# Substitutions in a minibinder against an N-acetyltransferase domain-containing protein

The target was an N-acetyltransferase domain-containing protein from Atheliaceae.

Target sequence: MPTQHTNLQVELRTPRLLLRGARRDDAADLFRAMRDNKVMRYWSTKPPHATAADTAEWLKENMFAWGANGITDFLVVAQTSAADGIARPTVIGTVGWTVRRPDDQEAWISFLLRRSYWGQGYAKEAVSELLKHVWQSTEMRAVRADVDPRNVASLELLRKLGFEVTGREKNSIETYIGWCDSPEAPGPCA

Starting binder sequence: MTRSIFEQIDRLLPDAMENAKTERGKRVAYALYHYYRFLRRKGYPESDPAFENIREALEAILRR

All structures and effects described here are predictions from a structural model and have not been verified by experiment.

## Helix 2 along the target's strand and loops

The first variant combined R24Q, R27Q, V28A and A50D, and predicted affinity fell sharply from that of its parent, the starting binder. Binder Q24 lacked the arginine's salt bridge to target D73, while Q27 shifted a backbone hydrogen bond from target V99 to T98. The smaller A28 only grazed target A68, and binder R64 lost its salt bridge to target E61. No single substitution could be blamed, and none was kept.

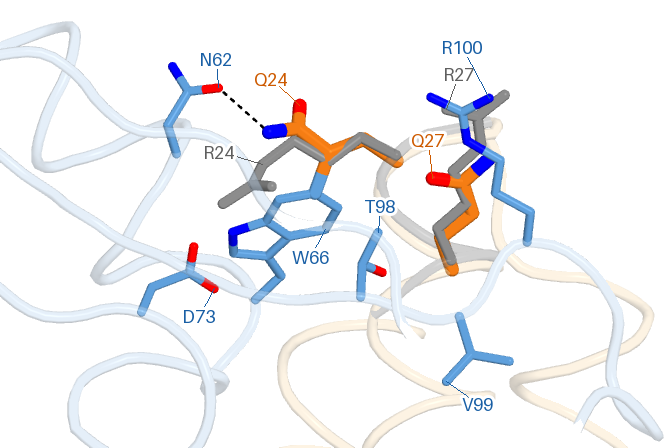
Binder R27Q and R24Q near target N62, W66, D73 and T98–R100, with old side chains in gray, new ones in orange and target residues in blue. Each close-up shows one of several predicted models, with close polar atoms joined by dashes; the text counts only contacts that most of the models share.

Together, R24H, R27Q, R41K and E56L were predicted to be beneficial. Binder Q27 retained its contacts with target T98–R100, including the backbone hydrogen bond to V99, without placing a positive charge beside R100. Relief of that repulsion may have helped, although R27Q had not rescued the previous variant. Binder H24 gave up the salt bridge to target D73, K41 preserved the one to target E139, and L56 brushed target L8. This variant became the parent.

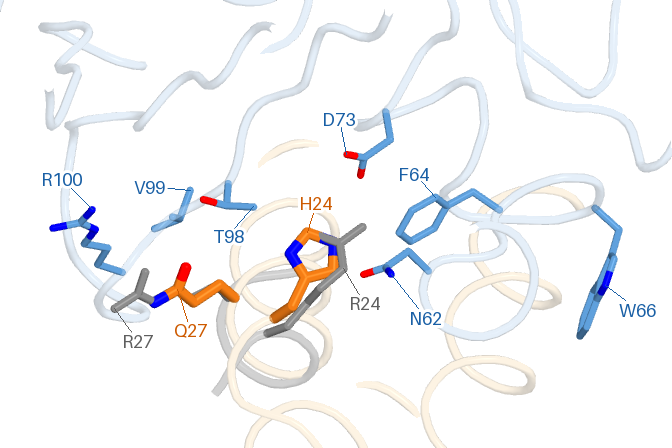
Binder R27Q and R24H near target N62, W66, D73 and T98–R100.

With A31G, F38W and L39D, predicted affinity fell. Binder W38 gained a hydrogen bond to the backbone of target Q136, and D39 gained one to target H5. However, G31 lacked the methyl group that had rested against target W97 and T98. That loss, or glycine's tendency to destabilize helices, may have outweighed the new bonds. The parent was retained.

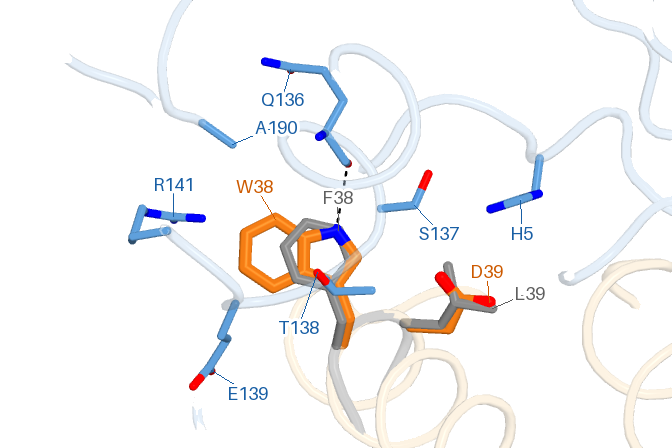
Binder F38W and L39D near target H5 and Q136–E139.

The set Q27R, K41R, N53A and L56A was predicted to be strongly deleterious and was discarded. Binder R27 again put a positive charge near target R100, consistent with repulsion there. Binder R41 failed to keep the salt bridge to target E139, and A53 lost the asparagine's hydrogen bond to the backbone of target L8, so several changes could have contributed.

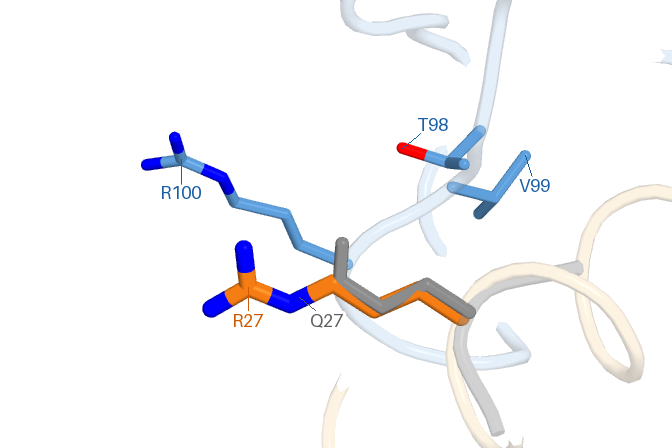
Binder Q27R beside target T98, V99 and R100.

## The target's N-terminal segment and the I71 patch

When K42F, D48L and N53F were introduced, predicted affinity dropped steeply, and the parent stood. The variant could not be placed reliably on the target, leaving its contacts unknown. In the parent, binder D48 and N53 had formed hydrogen bonds with target H5 and L8, respectively, so hydrophobic replacements may have removed useful polar interactions.

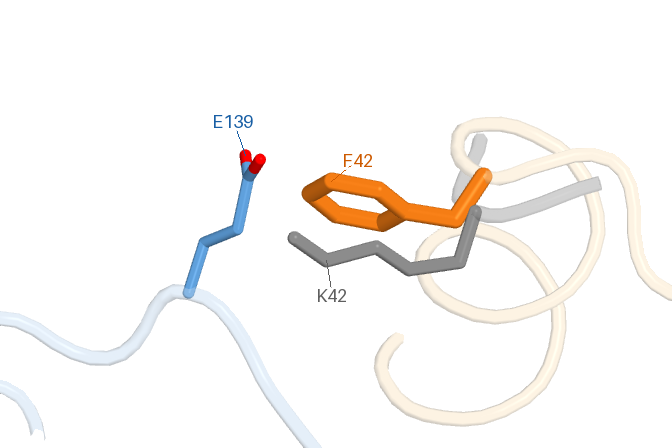
Binder K42F with target E139, with the variant laid onto the parent's pose.

H24Y, Q27T and N53W lowered predicted affinity greatly and were not kept. Binder Y24 formed a hydrogen bond to target D73, and W53 bonded to the backbone of target G67 and N69. Against these gains, binder T27 lacked the backbone bond to target V99, M17 left target P102, and F38 left target E139. The new contacts apparently came at the expense of the existing fit.

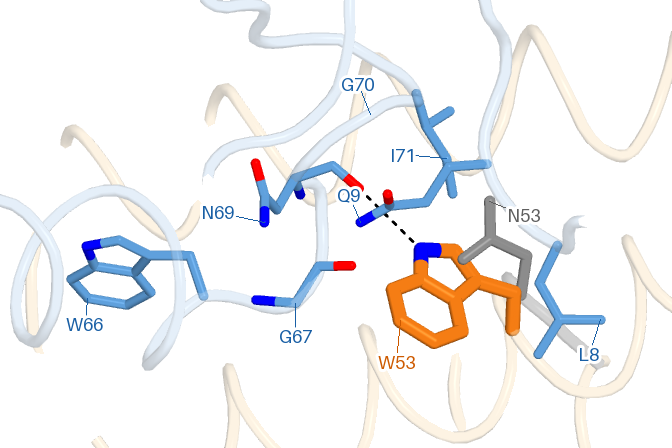
Binder N53W among target L8, Q9, G67, N69 and I71.

A variant carrying Q27H, A31V, Y44R and N53D was predicted to be highly deleterious, leaving the parent unchanged. The binder shifted on the target. Its H27 lost the backbone bond to target V99, R44 lost the tyrosine's contacts with target P2–H5, and both L32 and D53 were out of contact with target I71. Binder V31 reached more of the target than alanine had, but its bulk may have contributed to the displacement.

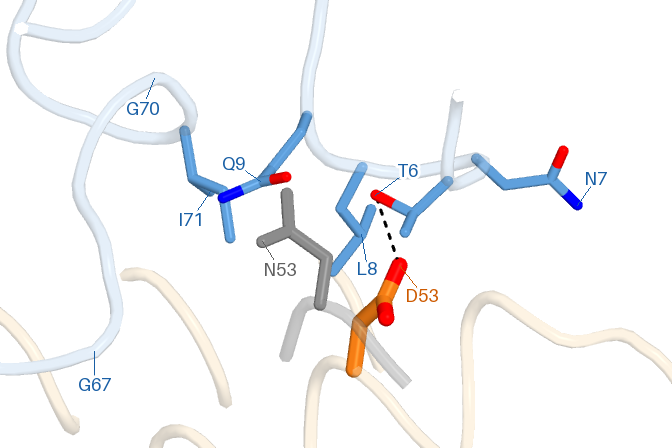
Binder N53D near target T6, L8 and I71.

Combining Y30D, H34V, Y44R and R63L caused a large fall in predicted affinity, and the set was dropped. No dependable binding arrangement emerged. In the parent, binder Y30 had lain along target V99–P102, H34 had bonded to the backbone of target P102 and D104, and Y44 had covered target P2–H5. Removing these rings together probably took away too much of the interface.

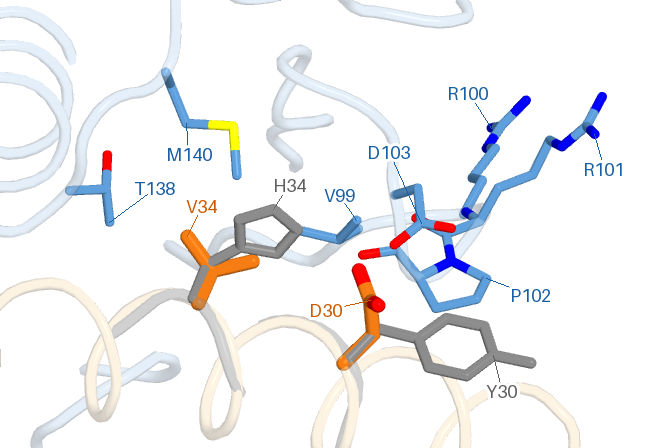
Binder H34V and Y30D near target V99–D103 and M140, with the variant laid onto the parent's pose.

M17F, D48S, N53Q and L56V were predicted to be deleterious and were not carried forward. Binder F17 still met target P102, and Q53 still met target L8 and I71, though without the hydrogen bond to L8. Binder S48 lost the aspartate's interactions with target Q4 and H5, and V56 made no lasting contact. A looser hold on the target's N-terminal segment was one possible cause.

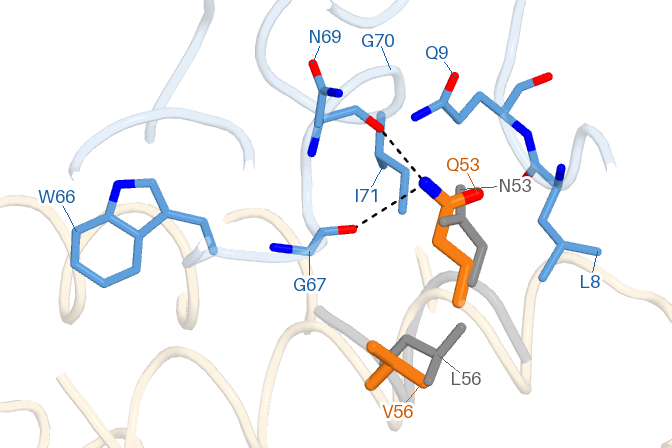
Binder N53Q and L56V near target L8, Q9 and I71.

## The middle of helix 2 and neighbouring helix 3

After M17L, Y35F and A57I, predicted affinity fell sharply, so the parent remained. The modelled placement was too uncertain for contacts to explain the result. In the parent, binder Y35 had touched target I71 and S137, and A57 had sat against target G67. Loss of the tyrosine hydroxyl or crowding by isoleucine was conceivable, but neither was isolated.

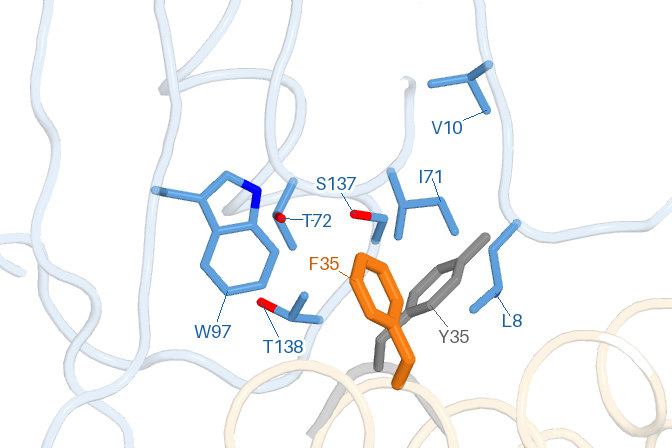
Binder Y35F near target I71, W97, S137 and T138.

V28L, Y30W, G43V and E52L were predicted to be strongly deleterious and were set aside. Binder W30 contacted the same target residues as the tyrosine, and L28 settled against target W66 and A68. However, binder Q27 lost its backbone bond to target V99, M17 left target P102, and L52 lacked the glutamate's contact with target L8. The larger side chains may have disturbed the seating of helix 2.

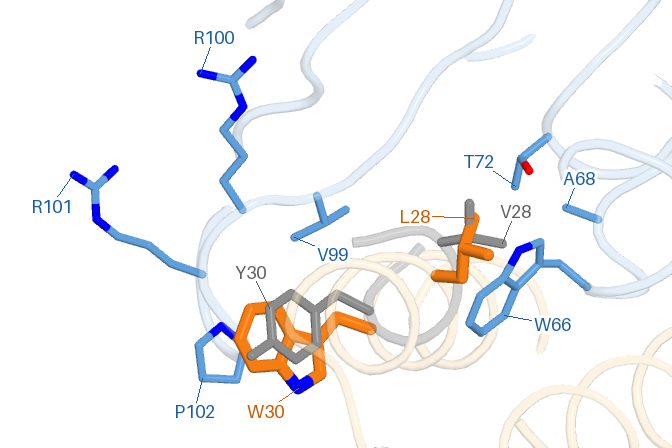
Binder Y30W and V28L near target W66, A68 and V99–P102.

For A31R, L32H, H34I and F38N, predicted affinity was far below that of the parent, which was retained. Binder R31 gained a salt bridge to target D73, while H32 and N38 bonded to the backbone of target G67 and S137, respectively. Yet I34 could not reproduce the histidine's hydrogen bonds to target P102 and D104, N38 covered less of target Q136–E139, and Q27 lost its bond to target V99. The added polar contacts seemed a poor exchange for the original fit.

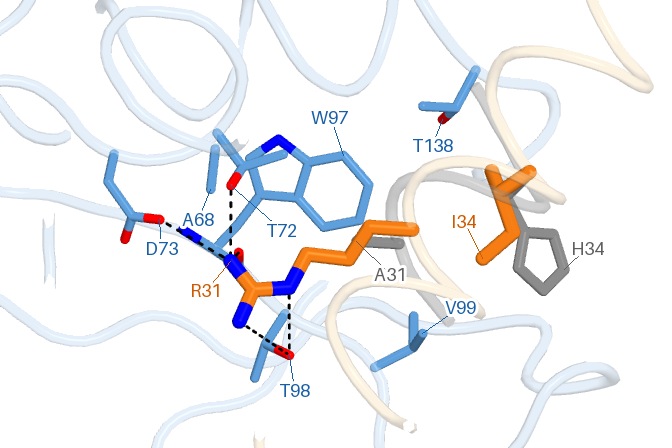
Binder A31R and H34I near target T72, D73, W97–V99 and T138.

With F6L, Y35H and R64Q, predicted affinity rose. Binder H35 kept the tyrosine's contacts with target I71 and S137 and added a hydrogen bond to the S137 backbone. Its compact polar ring plausibly suited this boundary between a hydrophobic side chain and an accessible backbone. Binder L6 made no persistent target contact and Q64 only skimmed target E61, so Y35H was the likeliest contributor, although it was not tested alone. All three substitutions passed into the new parent.

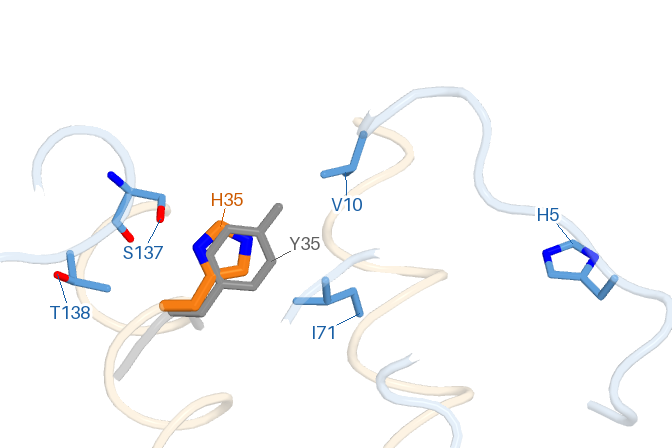
Binder Y35H near target I71, S137 and T138.

Q27M, Y30Q and A31L brought a steep fall in predicted affinity and were not adopted. The variant had no reliable modelled position. In the parent, these binder positions had together covered target W97–P102. Losing the ring at position 30 while enlarging the side chain at 31 may have spoiled that fit.

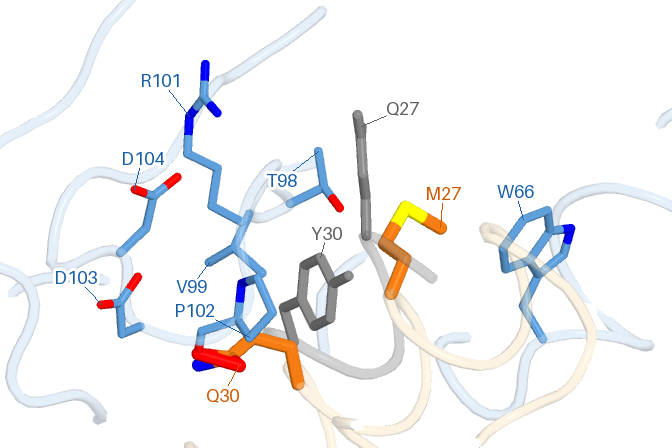
Binder Y30Q and Q27M near target T98, V99, R101 and P102.

The combination of V28H, A60F and I61W was predicted to be deleterious, and the parent stayed. Binder H28 formed hydrogen bonds to target T72 and D73, F60 lay against target F64 and A65, and W61 reached target N62. The replaced residues had made little or no target contact, so the contacts did not explain the decline.

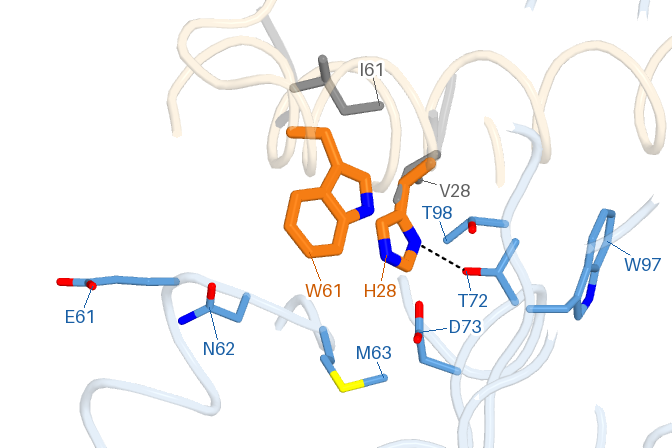
Binder V28H and I61W near target N62, T72, D73 and T98.

With V28N, Y30K, H35S and N53L, predicted affinity fell far below the parent's. Binder S35 lacked the histidine's hydrogen bond to target S137, K30 no longer covered target R100 and R101, and Q27 lost its hold on target V99. New contacts from binder N28 to target F64 and from L53 to target L8 apparently did not compensate.

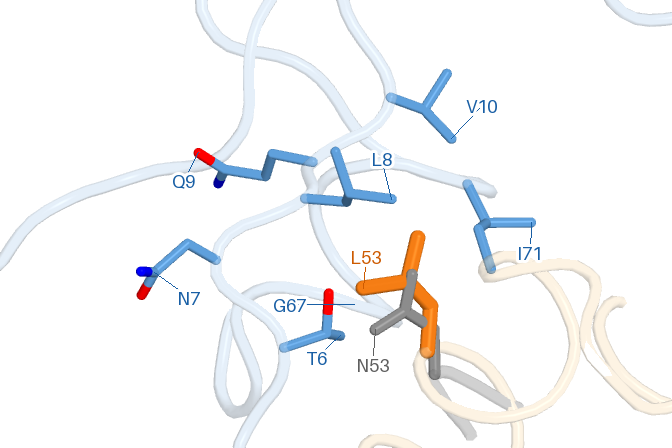
Binder N53L near target L8, G67 and I71.

## The interface as a whole

The best design carried F6L, R24H, R27Q, Y35H, R41K, E56L and R64Q. Its predicted affinity was far above that of the starting binder, and its interface was modelled with confidence.

Final binder sequence: MTRSILEQIDRLLPDAMENAKTEHGKQVAYALYHHYRFLRKKGYPESDPAFENIRLALEAILRQ

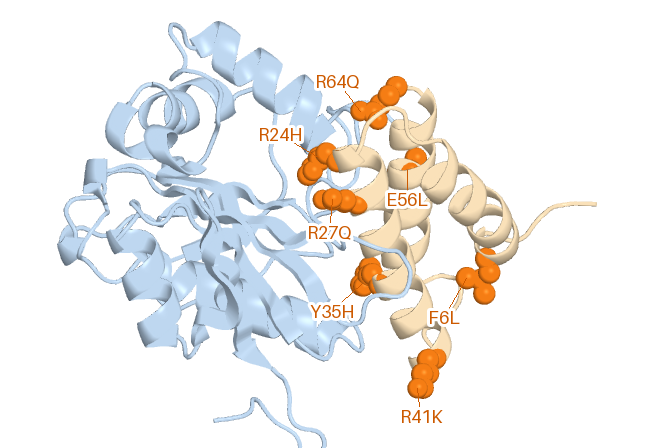
The whole final complex, with the target in pale blue, the binder in pale orange and side chains that differ from the start as orange spheres.

The predictions favored an interface carried by binder helix 2, although substitutions always came in groups and individual preferences remained inferences. Along target W97–D104, they favored a neutral Q27 with its backbone bonded to target V99, a tyrosine at 30 spanning target V99–P102, a small alanine at 31, and H34 bonded to the backbone of target P102 and D104. Along target Q136–E139, they favored H35 for its hydrogen bond to target S137, F38 for broad aromatic contact, and a lysine at 41 paired with target E139. Support came from binder M17 against target P102, hydrophobic L32 and polar N53 against target I71, and a small A57 against target G67 and A68.

The predictions disfavored variants that placed a positive charge near target R100, stripped the rings from binder positions 30 or 34, or replaced binder A31 or N53. They also argued against adding bulk or polar contacts at the cost of helix 2's close fit against target V99 and P102.